# Reshaping a minibinder for a Hint domain-containing protein

The starting design is a 91-residue minibinder that rests two helices and their connecting loop against a Hedgehog/Intein (Hint) domain-containing protein from Roseobacteraceae. All structures and binding effects described here are computed, and none has been measured in a laboratory.

Target sequence: MAQFDFNDGGVVSNAASVLFNDTGVNFTISTVGNPGANQISYSPTIAPDGSFTLSDFGTLGAFTFDVAGTEPNQFFQGNGLQLEVGTVYSGNWNVTFVSVNGDNATNNITITNVTSNQTIDLGGTAKVFSEIRFTATTQGGLAIDSLNATLLCFLEGTMIATPNGAKAVEDLRAGDVVLTASGGTTTVEWLGEQPVATATTNPAKVNPIRIRAGALGDNIPARDLLVSPDHAIGIDGYLVNASALINGSTVSREGQMPGAGFTYFHVETGTHELLLAEGCPAETYVDFIGRDGFVNGAERTEAPAIAEMAAPRISAARHLPPQIRARLDDRAEALGLNTRAA

Starting design: SKKIPLTPEQLAELLNIAKLVFFRLLEFQDEFGVDQNDPDAKKLIEMFKSLDDVYQPMRNSGEASDDQLKEFTKKAEDFYKEIDKLSEKRR

Structure prediction before any mutation:
Amino acid sequence: MAQFDFNDGGVVSNAASVLFNDTGVNFTISTVGNPGANQISYSPTIAPDGSFTLSDFGTLGAFTFDVAGTEPNQFFQGNGLQLEVGTVYSGNWNVTFVSVNGDNATNNITITNVTSNQTIDLGGTAKVFSEIRFTATTQGGLAIDSLNATLLCFLEGTMIATPNGAKAVEDLRAGDVVLTASGGTTTVEWLGEQPVATATTNPAKVNPIRIRAGALGDNIPARDLLVSPDHAIGIDGYLVNASALINGSTVSREGQMPGAGFTYFHVETGTHELLLAEGCPAETYVDFIGRDGFVNGAERTEAPAIAEMAAPRISAARHLPPQIRARLDDRAEALGLNTRAA
Amino acid sequence: SKKIPLTPEQLAELLNIAKLVFFRLLEFQDEFGVDQNDPDAKKLIEMFKSLDDVYQPMRNSGEASDDQLKEFTKKAEDFYKEIDKLSEKRR
Repeated sequence: MAQFDFNDGGVVSNAASVLFNDTGVNFTISTVGNPGANQISYSPTIAPDGSFTLSDFGTLGAFTFDVAGTEPNQFFQGNGLQLEVGTVYSGNWNVTFVSVNGDNATNNITITNVTSNQTIDLGGTAKVFSEIRFTATTQGGLAIDSLNATLLCFLEGTMIATPNGAKAVEDLRAGDVVLTASGGTTTVEWLGEQPVATATTNPAKVNPIRIRAGALGDNIPARDLLVSPDHAIGIDGYLVNASALINGSTVSREGQMPGAGFTYFHVETGTHELLLAEGCPAETYVDFIGRDGFVNGAERTEAPAIAEMAAPRISAARHLPPQIRARLDDRAEALGLNTRAA
Repeated sequence: SKKIPLTPEQLAELLNIAKLVFFRLLEFQDEFGVDQNDPDAKKLIEMFKSLDDVYQPMRNSGEASDDQLKEFTKKAEDFYKEIDKLSEKRR
């Protein structure tokens, strides 16, 4: 998971446009239409780790501020995308995630009348957005504290099935052939490496989900599987985010990560499909946002938008189909780890 | 209680005061590294919201009553008094 907390760069006050770098990603925050009437302020020192502030006190009417990557291929993947609203100083503010497939109400996602401290969580949408648009429907000020983008990552040491046997995820290279859950193969297009500093990150946002061996079926996964929270697992024709499988026993967020940190690896294959990680079908995807947050992000070349899998996505435990929930319970009992949730 | 039209100069002054209050609040938050979870910042944010609640109707209509103008001025004065006090205490 990439976290952009807007704490990189100098203080900017009363600007019509701001370019900044956060975690290796260059963003432009700009006004749309009338830059002299709308103001952008940025402070890296506002608690907890900085924020940017949008203000409109001048012109009557709707104003927009767009946050977009500075490169034409920098997009926001909707799955696991979270925006943390800071202070709503005044006014009514809408947040629109503008689709790459067309800027219109059918394709876009809009959250109206956001509130202070609100986390805007798009859940499990597979939509891809070119920008995040902030619209003041009445004049005021709005602070945004952070953007969290999901990178579909495996913990280092995770074994990926290949035609020549399982290979540790960190040993994959562009051009390597891996097995798919459909019985076919695909080619690794890029391997992203993202070190996580345990001392400076929120464990609730970054620590992996541990899916114990056998939690999903006989020898599935074959070993404990550790993935980022919004990484989807293929189950019974569904894409189920690992966090939606948490049951407090066989599936849980890992609480003990090394104090020195740990490393996630992101596998891009050029198609949206399922690999076999520890024998378990696990989602992979081409994700252009957050690549500058990888130590090797500059290696990746431009790639086209990818057609989404047709499978329905489940991003919350309350939406888990009863038969999948029953399987989790049966497996937990069989493994001697059954803990009844309240 | 009767609302009368504001001159362009009066509207510009109200705008300037509201903007200065807002930016002074941001400067406080920046100087002391605080957000809405800090009790002092929370108080100042609420005082700004209260000021803005008086400002926006006057700006949007282009009219103000004497009571609205007095209330706006007092809220701006109270804000500067409070933020100066809190700043001094923290330094």

The binder's first helix lays Phe22, Leu25 and Leu26 against target Tyr89, with Phe22 also reaching target Phe57. The second helix adds Phe48 to this aromatic patch, and polar contacts line the edges. Each candidate is built on, and compared with, the best design so far, called the baseline. Edits always refer to binder residues.

## The aromatic patch and its rim

Leu25Ala is predicted to diminish binding sharply. Leu25 packs against target Tyr89, whereas the alanine candidate finds no reliable placement on the target. A lone methyl group is probably too short to cover the ring.

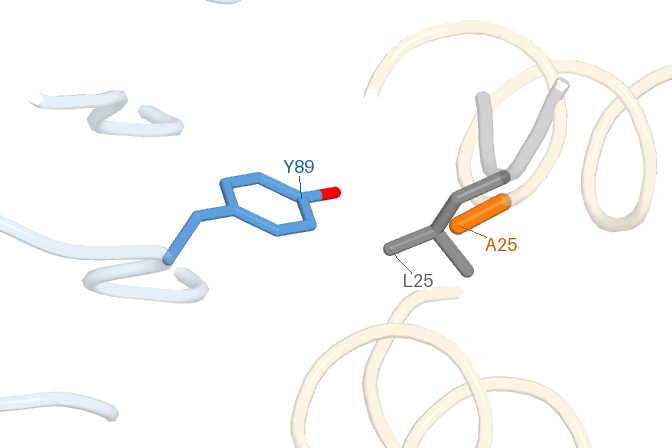
Leu25Ala, overlaid on the baseline pose beside target Tyr89, with the old side chain gray, the new one orange and target residues blue. Throughout, dashed lines are the polar contacts of just the one model drawn; the discussion ignores those that don't recur across predictions.

Phe22Met/Asp35Gln/Phe48Thr comes out far behind in the prediction, with no dependable pose. Phe22 spans target Thr53, Ser55, Phe57, Tyr89 and Gly141, Phe48 meets both target rings, and Asp35 rests on target Ala47. Losing two aromatic side chains is a plausible cause, though the edits cannot be separated.

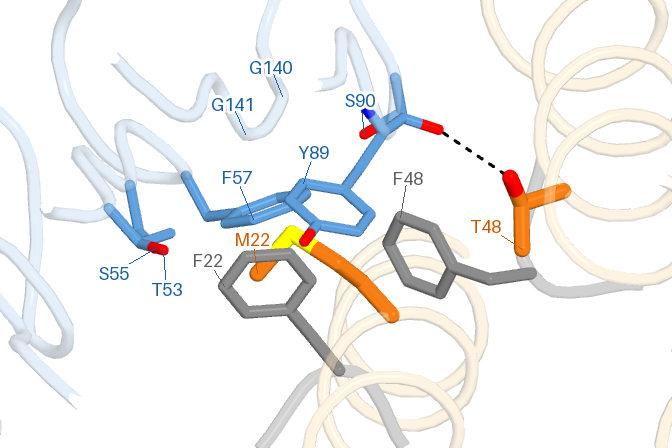
Phe22Met and Phe48Thr near target Phe57 and Tyr89.

Lys3Leu/Arg59Tyr is predicted to boost binding and becomes the baseline. Neither residue at position 3 holds a contact. Arg59 hydrogen-bonds to the backbone of target Gly58 and lies along target Thr59 and Leu60, while Tyr59 simply packs on Gly58. Nearby, binder Tyr55 now packs against target Phe57, and binder Asn60 bonds to target Gln139. A flat ring may suit the exposed backbone of a glycine.

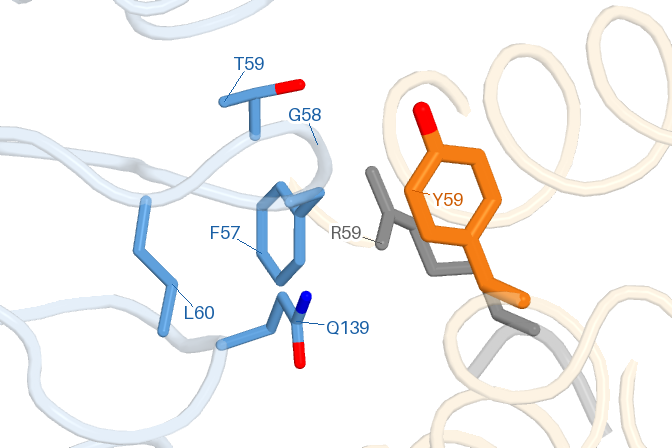
Arg59Tyr beside target Gly58, Thr59 and Gln139.

Phe22Asp/Asp52Ala/Tyr59Arg is expected to be a much weaker binder, and its pose is uncertain. It puts a charge in the aromatic patch, removes Asp52's hydrogen bond to target Ser90 and takes the ring off target Gly58. Burying a carboxylate is costly, but all three edits may contribute.

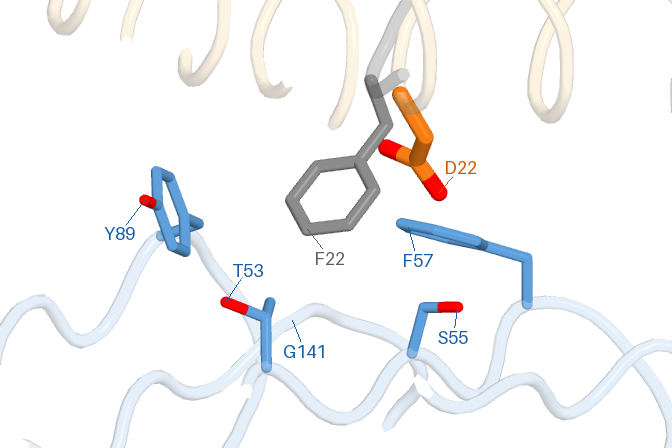
Phe22Asp, overlaid on the baseline pose among target Ser55, Phe57 and Tyr89.

## The polar edges

With Asp30Tyr/Tyr59Ala, predicted binding drops steeply. Asp30 hydrogen-bonds to target Ser43 and Thr45, which the bulkier tyrosine only grazes. Ala59 no longer covers target Gly58, and the contacts recently gained by binder Tyr55 and Asn60 disappear. Both edges loosen together, so neither edit can take all the blame.

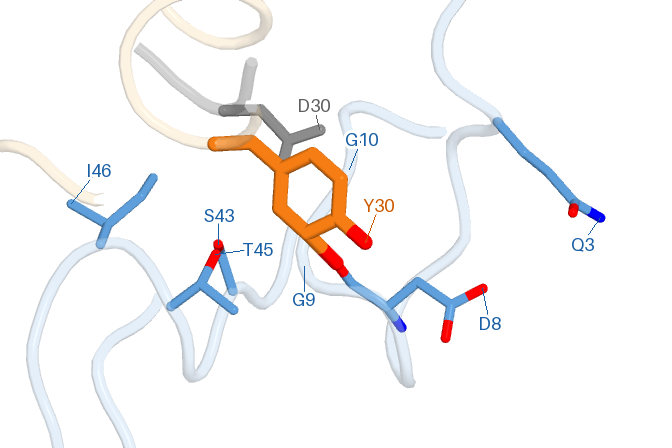
Asp30Tyr near target Ser43, Thr45 and Ile46.

Leu25Phe/Gln56His leaves predicted binding about level, and the baseline stays. Phe25 packs on target Tyr89 as leucine does, and His56 keeps glutamine's hydrogen bond to the backbone of target Gln139. Each replacement seems able to do its predecessor's job.

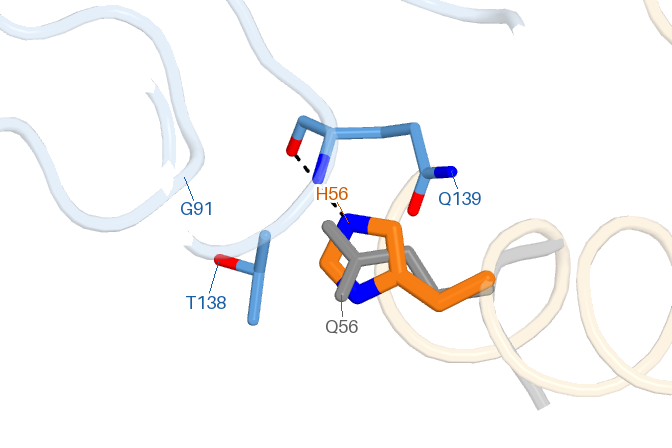
Gln56His beside target Thr138 and Gln139.

Gly33Asn/Asp35Asn/Asp52Glu also makes no clear difference to the prediction and is not kept. Position 33 stays marginal, and Asn35 trades packing on target Ala47 for a hydrogen bond to target Asp49. The longer Glu52 packs on target Phe57 and Ser90 but loses the bond to that serine. Gains and losses may cancel.

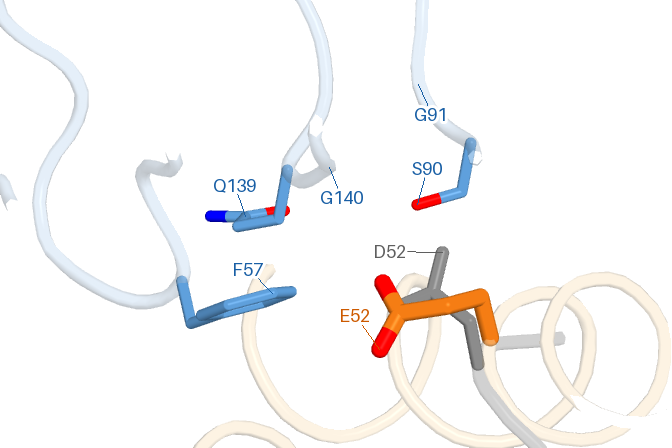
Asp52Glu near target Phe57 and Ser90.

Lys19Arg/Asp35Glu comes out behind in the prediction. Both charges are conserved, and Glu35 still rests on target Ala47, but Arg19 leaves target Phe57 for Gln39. Binder Asp30 also loses its backbone hydrogen bond to target Thr45. Preserving charge does not guarantee preserving fit.

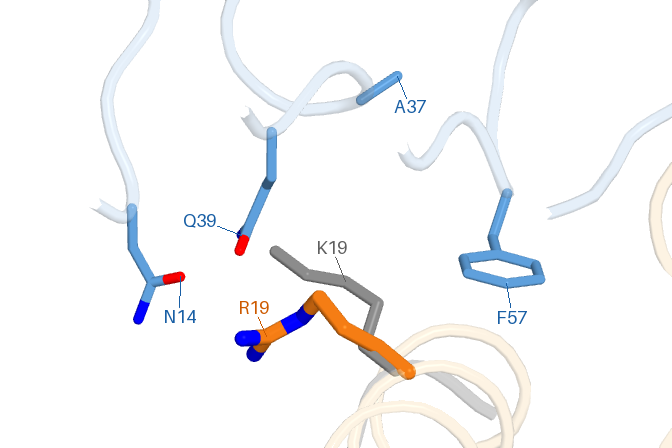
Lys19Arg near target Gln39 and Phe57.

Gln56Ser is expected to be a stronger binder and is carried forward. Glutamine packs on target Gln139 and bonds to its backbone, while serine hardly reaches it. The only new contact is distant, between binder Asp35 and target Pro48, so the contacts do not readily explain the gain.

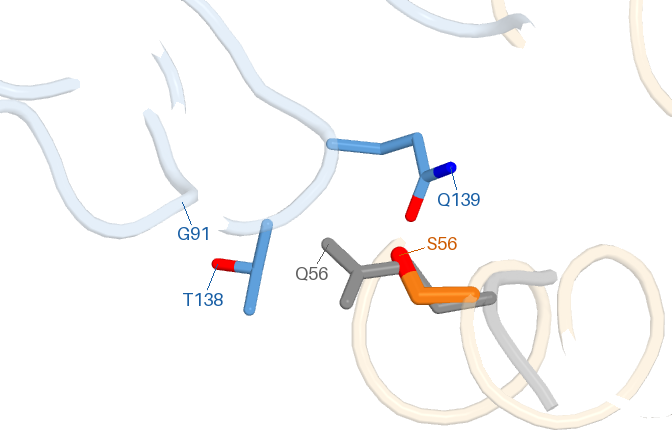
Gln56Ser beside target Thr138 and Gln139.

## Around the target's Phe57 and Tyr89

Ala18Val/Phe23Asn/Asn37His comes out ahead in the prediction, and all three edits join the baseline. Val18 reaches target Phe57 and His37 hydrogen-bonds to target Asn117, where neither earlier residue held a contact. Asn23 gives up phenylalanine's packing on target Gln39 and only brushes target Asn14. The added contacts plausibly help, but no single edit can be credited.

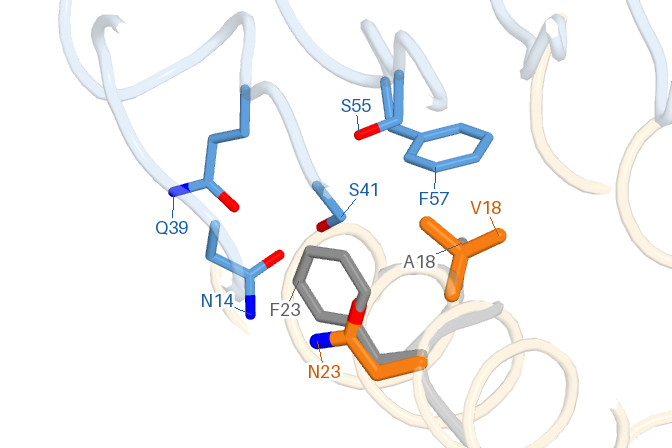
Phe23Asn and Ala18Val near target Asn14, Gln39 and Phe57.

Lys49Ile is predicted to diminish binding. In this baseline Lys49 only skims the target, whereas isoleucine packs on target Tyr89 and Ser90. However, binder Asp52 loses its hydrogen bond to Ser90, suggesting that the branched side chain disturbs its polar neighbor.

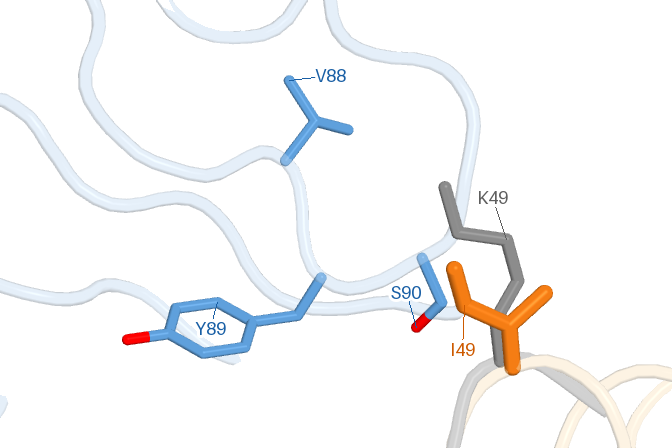
Lys49Ile beside target Val88, Tyr89 and Ser90.

Phe48Leu/Lys49Glu falls far behind in the prediction, and the binder adopts a different pose. Phe48 packs on target Phe57 and Ser90, but Leu48 keeps only Phe57, and Glu49 ends up faintly touching target Gln139. The smaller side chain, the reversed charge or both may unseat the helix.

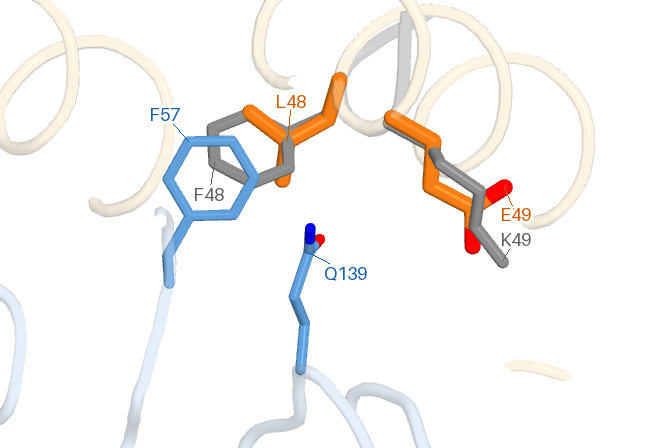
Phe48Leu and Lys49Glu near target Phe57 and Gln139, with the old binder overlaid on the new pose.

Lys19Trp/Tyr59Ser is expected to be a weaker binder. Trp19 extends lysine's contact with target Phe57 to target Gln39 and Ser55. Ser59, though, leaves target Gly58 uncovered, and binder Asn60 loses its bond to target Gln139. The broader packing apparently fails to offset these losses.

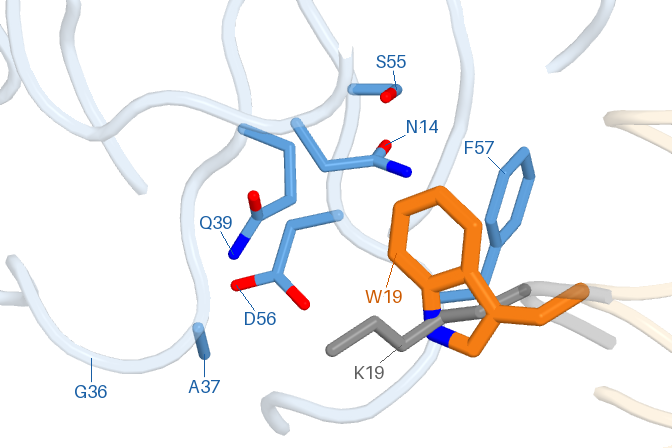
Lys19Trp among target Gln39, Ser55 and Phe57.

## The connecting loop and the rim at Gly58

For Phe22Tyr/Gln36Trp, the prediction is diminished binding. Tyr22 keeps most of phenylalanine's contacts, but both it and binder Leu26 lose target Thr53, perhaps because the hydroxyl needs room. Trp36 packs on target Asn117, giving up glutamine's hydrogen bond there and its contact with target Thr87. Either edit could be responsible.

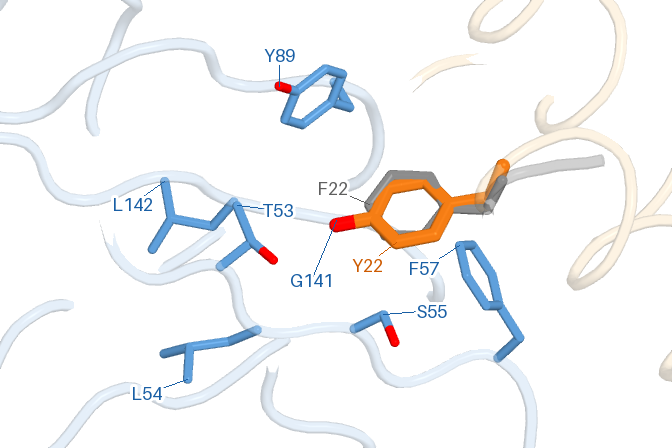
Phe22Tyr among target Thr53, Phe57 and Tyr89.

Gln36Lys/Tyr59Ser is expected to be a far weaker binder. Lys36 leaves target Thr87 but keeps the bond to target Asn117 and adds a salt bridge with target Asp145. Ser59 replaces ring packing with hydrogen bonds to target Gly58 and Gln139. Exposed polar pairs compete with water, which may limit their value.

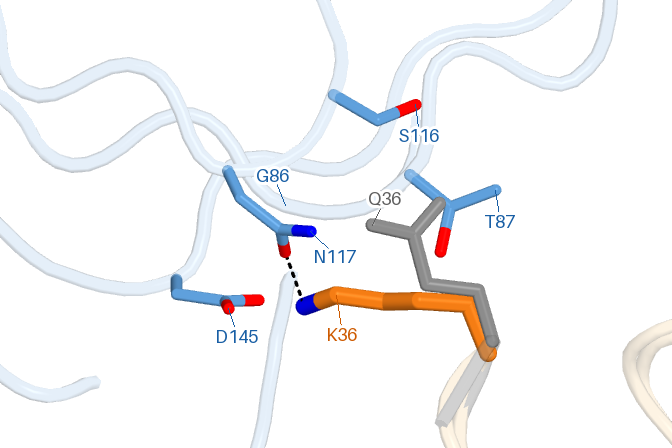
Gln36Lys near target Thr87, Asn117 and Asp145.

Val18Ala/Gln36His/Tyr59Lys is predicted to diminish binding greatly. His36 bonds to both target Thr87 and Asn117, but Ala18 no longer reaches target Phe57. Lys59 bonds to and packs on target Gly58, while binder Asn60 loses its bond to target Gln139. The lost valine and tyrosine packing may outweigh the new bonds.

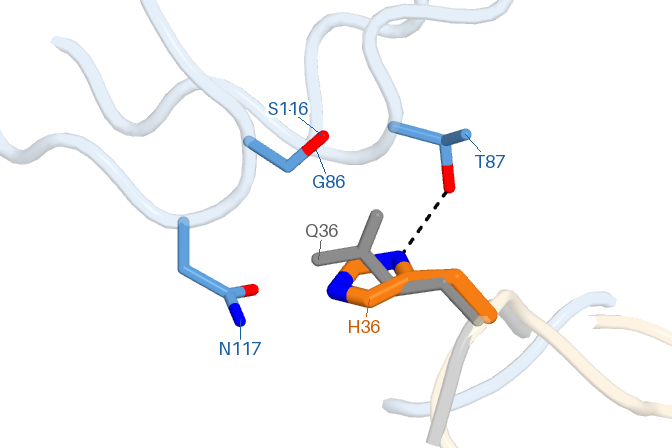
Gln36His beside target Thr87 and Asn117.

Tyr59Ser alone comes out far behind in the prediction. Serine bonds to target Gln139 but abandons target Gly58, pointing to the ring's packing as the valuable feature. This edit could account for the drop seen alongside Gln36Lys. The milder drop alongside Lys19Trp hints that tryptophan partly compensates.

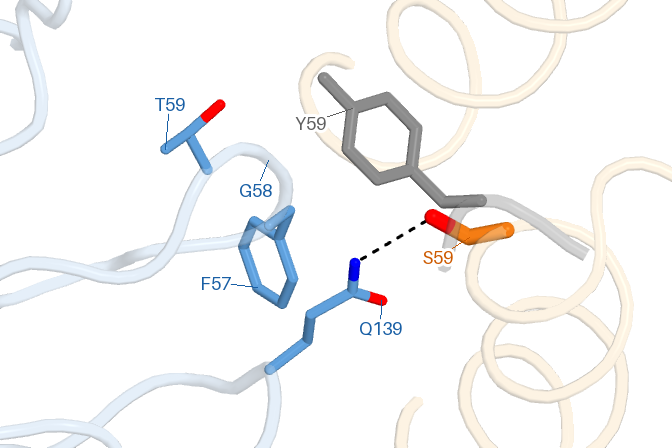
Tyr59Ser near target Gly58 and Gln139.

## What the target wants from a binder

The best design carries Lys3Leu/Ala18Val/Phe23Asn/Asn37His/Gln56Ser/Arg59Tyr. It is expected to be a much stronger binder than the starting design, and its interface is modelled with confidence.

Final design: SKLIPLTPEQLAELLNIVKLVFNRLLEFQDEFGVDQHDPDAKKLIEMFKSLDDVYSPMYNSGEASDDQLKEFTKKAEDFYKEIDKLSEKRR

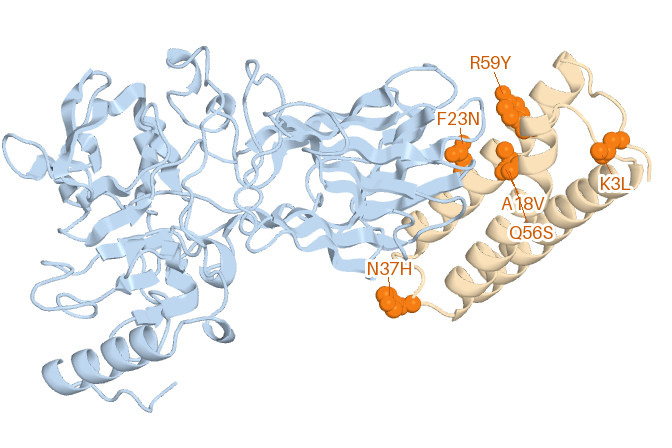
The final complex, with the target pale blue, the binder pale orange and side chains that differ from the start as orange spheres.

The predictions favor a hydrophobic cover over target Phe57 and Tyr89: phenylalanine at binder positions 22 and 48, leucine at 26, and leucine or a similarly bulky residue at 25, with Val18 and Lys19 flanking Phe57. They also favor tyrosine at 59, against target Gly58, and serine over glutamine at 56. The evidence is most direct for positions 25, 49, 56 and 59, each of which is edited alone.

At the edges, the favored design uses polar side chains: Asp30 for target Ser43 and Thr45, Gln36 and His37 for target Asn117, Asp52 for target Ser90, and Asn60 for target Gln139. The predictions argue against shrinking or charging the hydrophobic core, placing isoleucine at 49, or trading the ring at 59 for extra hydrogen bonds.